# Side-chain replacements in a minibinder against an mpaB-family oxygenase

The target was the ER-bound oxygenase mpaB/mpaB'/Rubber oxygenase catalytic domain-containing protein from Gammaproteobacteria.

Target sequence: MATSGGTTPFTQLLKPVHDRVRGWIIDTVATHDKFGIDYDAPVGDRGLFGPDSVTWKIHADFPGMMAGGIAALMLQTLHPRALAGVWDHSRFREDPLGRLRNTTTFVAATSYAPTADAERLIGIVDRMHARVVGETPEGEPYDARDPELLTWVHCTEMAMFLEGYKRYRRADLPAGAEDAYFDETRCIAEKLGARNVPASRAEMTEYFAAVQPQLRFDERSRATLAVLEAMELPVPVAGVSRRTFLGAGAALLPEWARAHIGRSRRERLVDRAAAAALGRVAPMIRASMSEGVAMRSARRCGAGREALVFD

Starting minibinder sequence: MLFLNFKNITKEEFEIFKFLFNLFLPDLKGIDDEDVKYIVKDLFDLGDSDEDKEFVNVFIYLFRESKQ

A model of the two together, with the target as the first chain:
């Protein structure tokens, strides 16, 4: 019951919330052990990318990656064949948080794991894709090994991770960094069987324009988005955490996606408010993540924190 | 003073409202009171109870003050 003297700074009032956010973040990303990956060894193994890559810098930022991941899931509701695979074969409707965790775990492992482990995980996912086949409600066949579907999923994720990084970490990237990011990361999609993967900002822009005739916001899209938006995040502060990452993710969506969804002017204002809030708390979130797998992988390569940030 | 008309809100609670306002709202441009009401109700999952209306009204007061 002791008072701390005078008017308490809001940071002290938010301490229990900070600790819960940190715990939730740890739980959300702590699934790396389920694949048996030792990020500390073998010493010198650069993995698929290495400490000089743009990929390591962008994927190291938890707030940007989480918001970007949410945005990617929202985009993915717009492709009927890809959505049918999720609808028929995943637990997304029952456990959307688990889906987000699996995506972030796969991205972290393929980004930072030693080479053999990253390739082993990609092989596991490729074999799992072999079982994901069927038809949309309109009778159109889908196959998770279809190069077009693999490219779609990859592009939604990488484009939104980059936008999340730019929005919540650093908007002014060095010249050529965006192109390098898309060029570096295409190898993951290619190893899964994708073809003609966009490898530059220009190619990514062209890709999203070209895919538009295939996209629609239908009843399954709406139901899936509703599940994502109802997802309970485990960090309440006067109810603000429920919408912060969801709205911050929605704020990353390109205009054409918001048009498909029919996001109203006021819904967009909520998204912008959430994005502003995430931007303001992101430094505290980053401070809580200093000992993650990215830092362990940098040390494995004889590098420091410099491998995980732009100059 | 308009703030003093909110009889159920202590000085410490009002500082929390100011913190939340500055967390979410100060960068939004071209918005009106109804926009603020919508945003606050959605962010905090509020309904139409008297307590919820009072909560919203504090944000509207802060918004109007910020336009000075």
């Amino acid at each position: 019951m002791a008072t701390s003297g005078g008017t308490t700074p809001f940071t002290q009032l938010l301490k229990p919330v900070h600790d819960r956010v940190r715990g939730w973040i740890i739980d959300t990303v702590a699934t790396h052990d389920k694949f048996g990956i030792d990020y500390d060894a073998p010493v010198g193994d650069r993995g698929l990318f290495g400490p000089d890559s743009v990929t390591w810098k962008i994927h190291a930022d938890f707030p940007g990656m989480m918001a970007g991941g949410i945005a990617a899931l929202m985009l993915q509701t717009l492709h009927p064949r890809a959505l049918a695979g999720v609808w028929d074969h995943s637990r997304f409707r029952e456990d959307p948080l688990g889906r987000l965790r699996n995506t972030t775990t796969f991205v972290a492992a393929t980004s930072y794991a030693p080479t053999a482990d990253a390739e082993r995980l990609i092989g596991i996912v490729d074999r799992m894709h072999a079982r994901v086949v069927g038809e949309t409600p309109e009778g159109e066949p889908y196959d998770a090994r279809d190069p077009e579907l693999l490219t779609w999923v990859h592009c939604t994720e990488m484009a939104m991770f980059l936008e999340g990084y730019k929005r919540y970490r650093r908007a002014d990237l060095p010249a050529g960094a965006e192109d390098a990011y898309f060029d570096e990361t295409r190898c993951i999609a290619e190893k899964l069987g994708a073809r003609n993967v966009p490898a530059s900002r220009a190619e990514m822009t062209e890709y999203f324009a070209a895919v538009q005739p295939q996209l629609r916001f239908d009843e399954r899209s709406r139901a899936t988005l509703a599940v994502l938006e109802a997802m309970e995040l485990p960090v309440p502060v006067a109810g603000v955490s429920r919408r912060t990452f969801l709205g911050a993710g929605a704020a990353l969506l390109p205009e054409w996606a918001r048009a498909h969804i029919g996001r109203s002017r006021r819904e967009r204002l909520v998204d912008r408010a959430a994005a502003a809030a995430l931007g303001r708390v992101a430094p505290m979130i980053r401070a809580s993540m200093s000992e993650g797998v990215a830092m362990r992988s940098a040390r494995r390569c004889g590098a420091g924190r410099e491998a995980l940030v732009f100059d | 003073m308009l703030f003093l008309n909110f009889k159920n809100i202590t000085k410490e609670e009002f500082e929390i409202f100011k913190f939340l306002f500055n967390l979410f709202l100060p960068d939004l441009k071209g918005i009106d009171d109804e926009d603020v009401k919508y945003i606050v109700k959605d962010l905090f999952d509020l309904g139409d109870s008297d307590e919820d209306k009072e909560f919203v009204n504090v944000f509207i007061y802060l918004f109007r003050e910020s336009k000075q």

Every effect reported here, like the structure behind it, was computed rather than measured.

## F19R and E34I

Phe19, in the binder's first helix, rested on target Phe10 and Leu14, while Glu34, in the second, grazed target Arg266. Predicted binding by the F19R/E34I variant trailed far behind that of the parent sequence. No reliable complex emerged. Placing a charge against two hydrophobic side chains may have been costly, but the replacements were not separated.

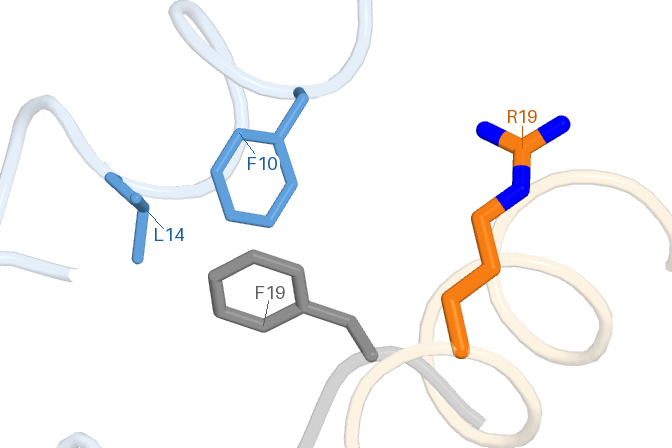
F19R beside target Phe10 and Leu14, with the old side chain in gray, the new one in orange and target residues in blue. The close-ups each come from a single predicted structure, whose polar contacts are dashed; only those that persist from model to model count as bonds in the text.

## K29R and I39Y

Binder loop residue Lys29 brushed target Arg272, and Ile39, in the second helix, lay against target Leu269 and Val270. The K29R/I39Y variant was predicted to be a much weaker binder than the parent sequence. Its placement was uncertain. Since K29R preserved the charge, crowding of the target helix by tyrosine seemed the likelier cause.

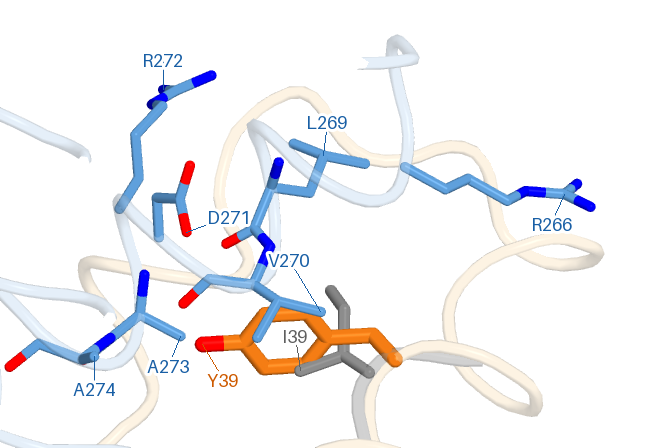
I39Y, overlaid on the parent's pose, near target Leu269 and Val270.

## F19N and L43F

This design altered Phe19 again, along with Leu43, a second-helix residue touching target Val270. The variant was expected to bind far less strongly than the parent sequence. It found no convincing position. Either a polar amide facing target Phe10 and Leu14 or a bulky ring beside Val270 could have spoiled the fit.

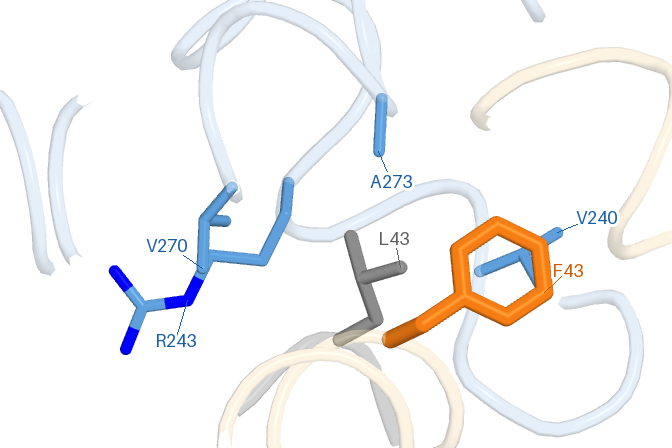
L43F, overlaid on the parent's pose, near target Val240, Arg243 and Val270.

## I31L and D35Y

Binder Ile31, in a loop, and Asp35, in the second helix, both contacted target Leu269, and Asp35 also formed salt bridges with target Arg265 and Arg266. Modelled binding by the I31L/D35Y variant fell far below that of the parent sequence. The complex was poorly defined. Tyrosine could not balance the arginines' charge, which plausibly mattered more than the conservative leucine replacement.

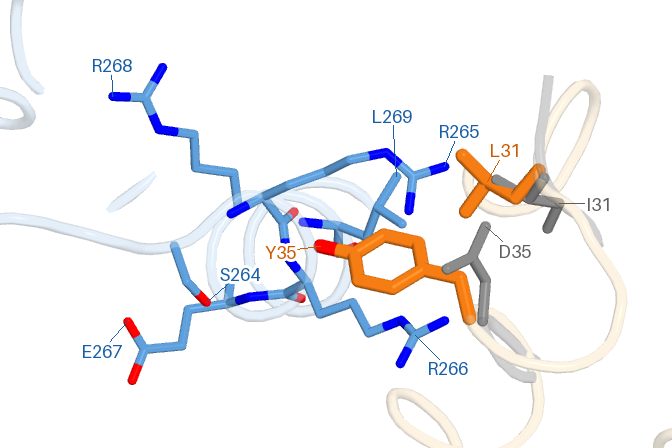
D35Y and I31L, overlaid on the parent's pose, near target Arg265, Arg266 and Leu269.

## L28Q

Binder loop residue Leu28 leaned on target Arg272. The L28Q variant was a weaker predicted binder than the parent sequence. Its contacts could not be assigned with confidence. Leucine probably suited the nonpolar stem of the arginine better than glutamine did.

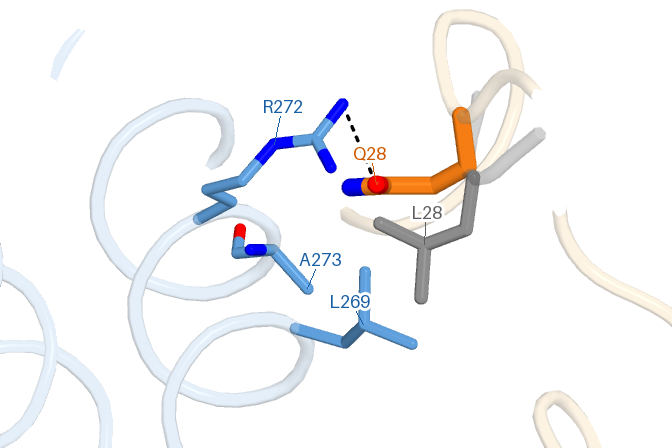
L28Q beside target Leu269, Arg272 and Ala273.

## D42S

Asp42, in the binder's second helix, formed a salt bridge with target Arg243 and touched target Val270. The D42S variant was predicted to bind far more strongly than the parent sequence, and became the new parent.

Ser42 kept the Val270 contact, and the binder shifted so that its Asp45 paired with Arg243. In the first helix, Phe17 reached target Phe10, Ile16 traded target Leu13 for Leu14, and Phe19 left target Phe10 and Leu14. The smaller, neutral side chain may have allowed a better overall seating, worth more than the original salt bridge.

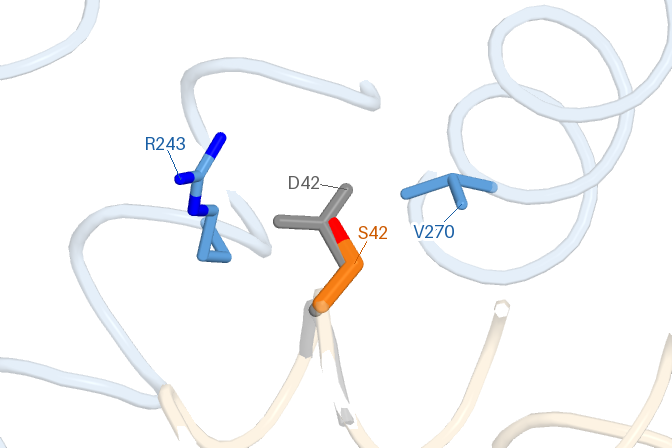
D42S beside target Arg243 and Val270, with the old binder overlaid on the new pose.

## D35E and Y38A

In the binder's second helix, Asp35 still paired with target Arg265 and Arg266, while Tyr38 lay across target Arg266 and Val270. Computed binding by the D35E/Y38A variant lagged far behind that of the parent sequence. No dependable arrangement was found. Alanine removed a broad packing surface and glutamate lengthened the acid's reach, and either might have been responsible.

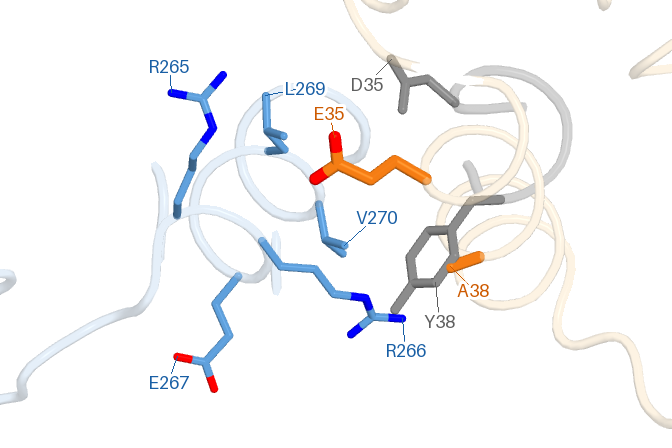
D35E and Y38A near target Arg265, Arg266 and Val270.

## P26Y and D45Q

Both positions lay in binder loops, with Pro26 skimming target Arg280 and Asp45 forming salt bridges to target Arg242 and Arg243. The P26Y/D45Q variant was modelled as a weaker binder than the parent sequence.

Tyr26 remained peripheral, while Gln45 hydrogen-bonded to Arg242 and rested on Arg243. The backbone hydrogen bond from binder Leu23 to Arg280 disappeared. Removing proline may have loosened that region, although its effect could not be separated from that of D45Q.

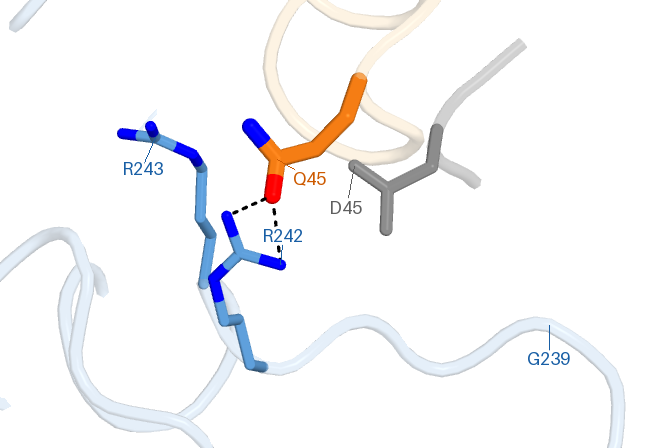
D45Q beside target Gly239, Arg242 and Arg243.

## D27E

Binder loop residue Asp27 made a salt bridge with target Arg280. The D27E variant was expected to bind much less strongly than the parent sequence. Glu27 lay against target Ala276 instead, and binder Leu28 and Phe24 lost target Arg272 and Ala274, respectively. The charge was unchanged, so one extra methylene apparently upset the local geometry.

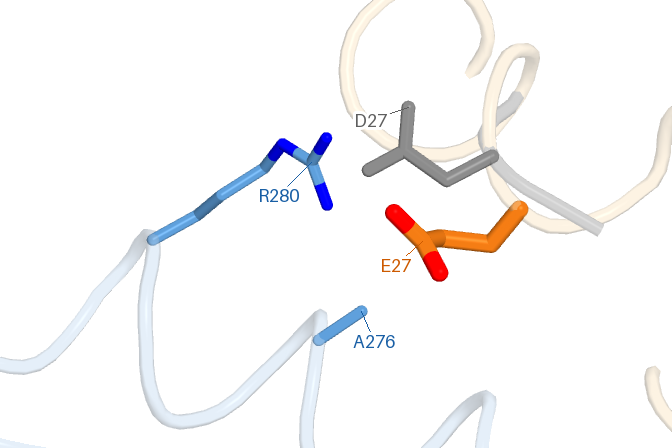
D27E beside target Ala276 and Arg280.

## D27L and L28M

This design replaced both Asp27 and Leu28, the loop partners of target Arg280 and Arg272. Predicted binding by the variant fell far short of that of the parent sequence. The binder could not be placed reliably. Leucine could form no salt bridge, consistent with a need for aspartate at position 27, though methionine may have contributed.

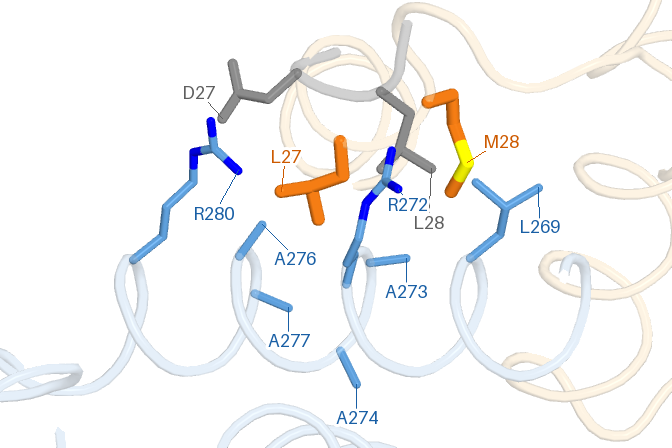
D27L and L28M, overlaid on the parent's pose, near target Arg272, Ala276 and Arg280.

## E13Q and F24Y

In the binder's first helix, Glu13 had no lasting target contact, whereas Phe24 sat among target Val240, Ala273, Ala274 and Ala277. The E13Q/F24Y variant was a stronger predicted binder than the parent sequence, and both replacements were carried forward.

Tyr24 retained the alanine contacts and hydrogen-bonded to target Thr244 and the backbone of target Ser241. Binder Leu43 and Phe44 also settled against Ser241, with Phe44 leaving Val240. Since Gln13 only grazed target Phe10, the new hydroxyl offered a plausible explanation, but it was never tested alone.

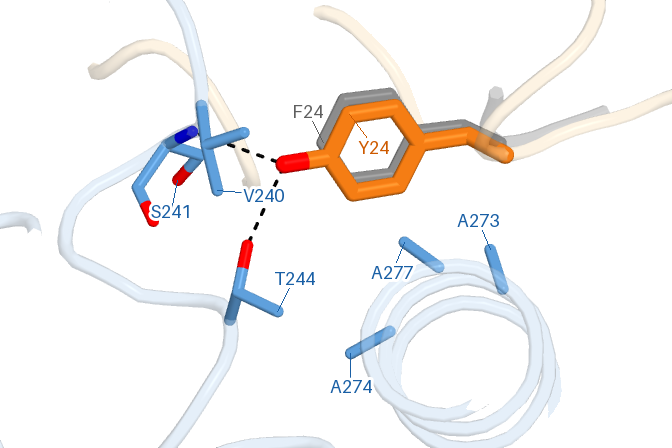
F24Y among target Ser241, Thr244, Ala273, Ala274 and Ala277.

## F44Y and L46I

Phe44, in the binder's second helix, now touched target Ser241, while loop residue Leu46 had no consistent target partner. The F44Y/L46I variant was computed to bind far less strongly than the parent sequence. Its orientation was unresolved, leaving no contacts to explain the loss. The hydroxyl may have lacked room, or the branched isoleucine may have distorted the loop.

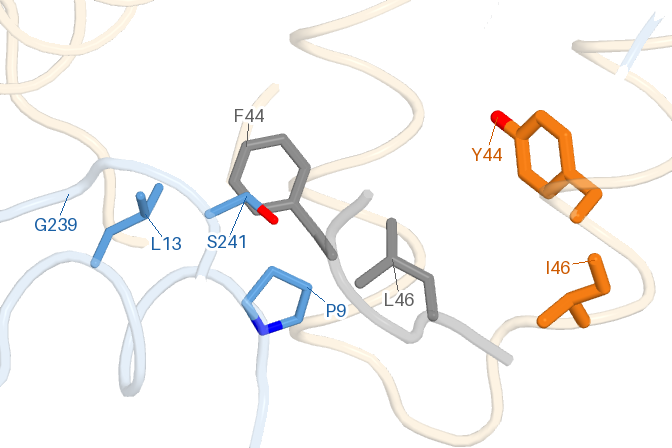
L46I and F44Y, overlaid on the parent's pose, near target Pro9, Leu13, Gly239 and Ser241.

## D45G and E51S

Binder Asp45 paired with target Arg242 and Arg243, and Glu51, in the third helix, brushed target Phe10. Predicted binding by the D45G/E51S variant surpassed that of the parent sequence, and both replacements were kept.

Gly45 only skimmed Arg243, as Ser51 did target Thr8, Pro9 and Phe10. Elsewhere, binder Phe19 met target Val237, Leu20 met target Gly239, and the Gly30 backbone hydrogen-bonded to target Arg265. A more flexible loop or reduced bulk may have permitted these adjustments. The Asp45 salt bridges were evidently dispensable in this combination.

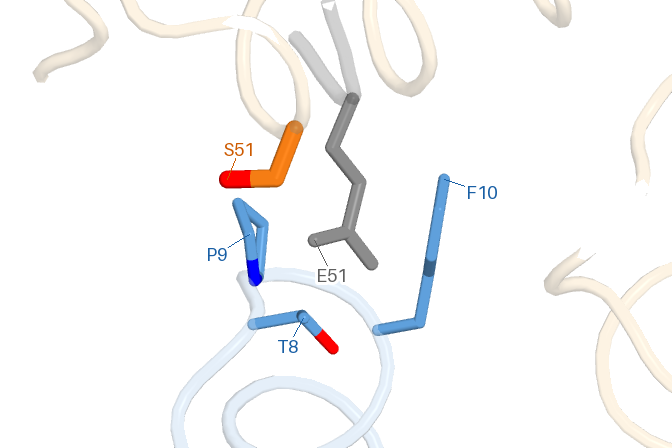
E51S beside target Thr8, Pro9 and Phe10.

## E34M

Glu34, in the binder's second helix, made only glancing contact with target Arg266. The E34M variant was essentially no different from the parent sequence in predicted binding, and was not retained. Met34 was equally marginal, suggesting that this position contributed little.

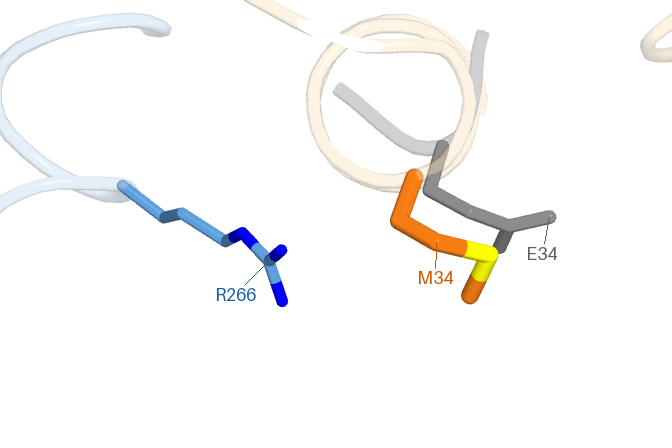
E34M beside target Arg266.

## I9V and Y38H

Binder loop residue Ile9 touched target Phe10, and Tyr38 covered target Arg266 and Val270. The I9V/Y38H variant was expected to bind much less strongly than the parent sequence.

Val9 made no steady contact, and His38 kept only Arg266. Binder Ile16, Phe17 and Phe55 also lost contacts they had by then with target Leu13, Phe10 and Pro9, respectively. The smaller side chains probably thinned the packing in separate regions, in unknown proportions.

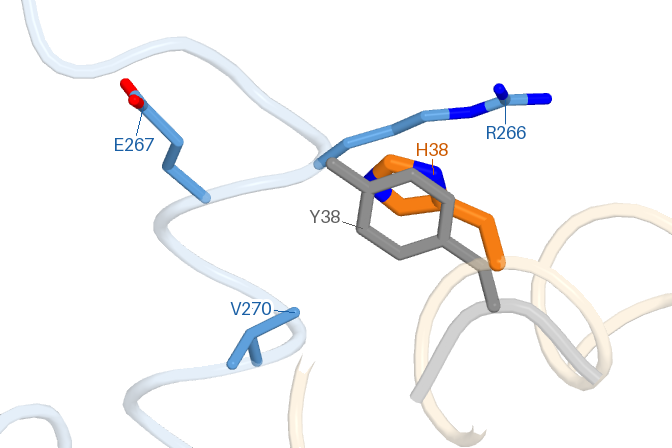
Y38H beside target Arg266, Glu267 and Val270.

## The final sequence and the target's preferences

The best design carried E13Q, F24Y, D42S, D45G and E51S. It was predicted to bind far more strongly than the starting sequence, with a confidently modelled interface.

Final sequence: MLFLNFKNITKEQFEIFKFLFNLYLPDLKGIDDEDVKYIVKSLFGLGDSDSDKEFVNVFIYLFRESKQ

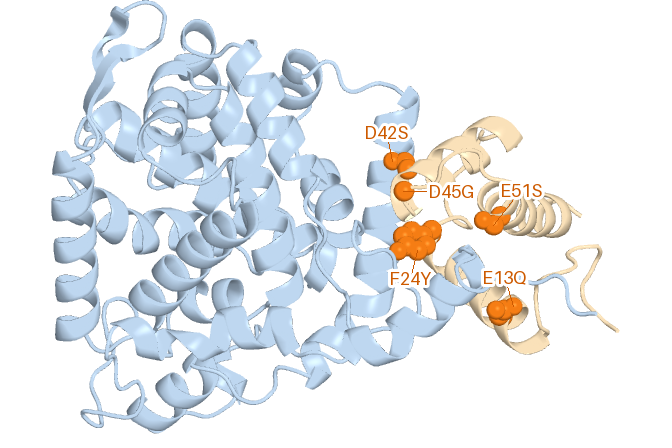
The final complex, with the target in pale blue, the binder in pale orange and side chains differing from the start as orange spheres.

The predictions favored nonpolar coverage of the target helix from Leu269 to Val281, supplied by binder Leu23, Leu28, Ile31, Tyr38, Ile39 and Leu43. Tyrosine suited binder position 24, where its ring met target alanines and its hydroxyl could reach target Ser241 and Thr244. A second hydrophobic group, binder Ile9, Ile16, Phe17 and Phe55, covered target Pro9, Phe10 and Leu13.

Aspartate was favored at binder position 27, facing target Arg280, and probably at 35, facing target Arg265 and Arg266. Near target Arg243, however, small neutral residues were preferred: serine at 42 and, in combination with Ser51, glycine at 45.

The predictions argued most directly against lengthening Asp27 or placing polar glutamine at 28. Paired replacements also cautioned, less conclusively, against polar residues at binder position 19, aromatic rings at 35, 39 or 43, tyrosine at 44, and smaller side chains at 9 or 38.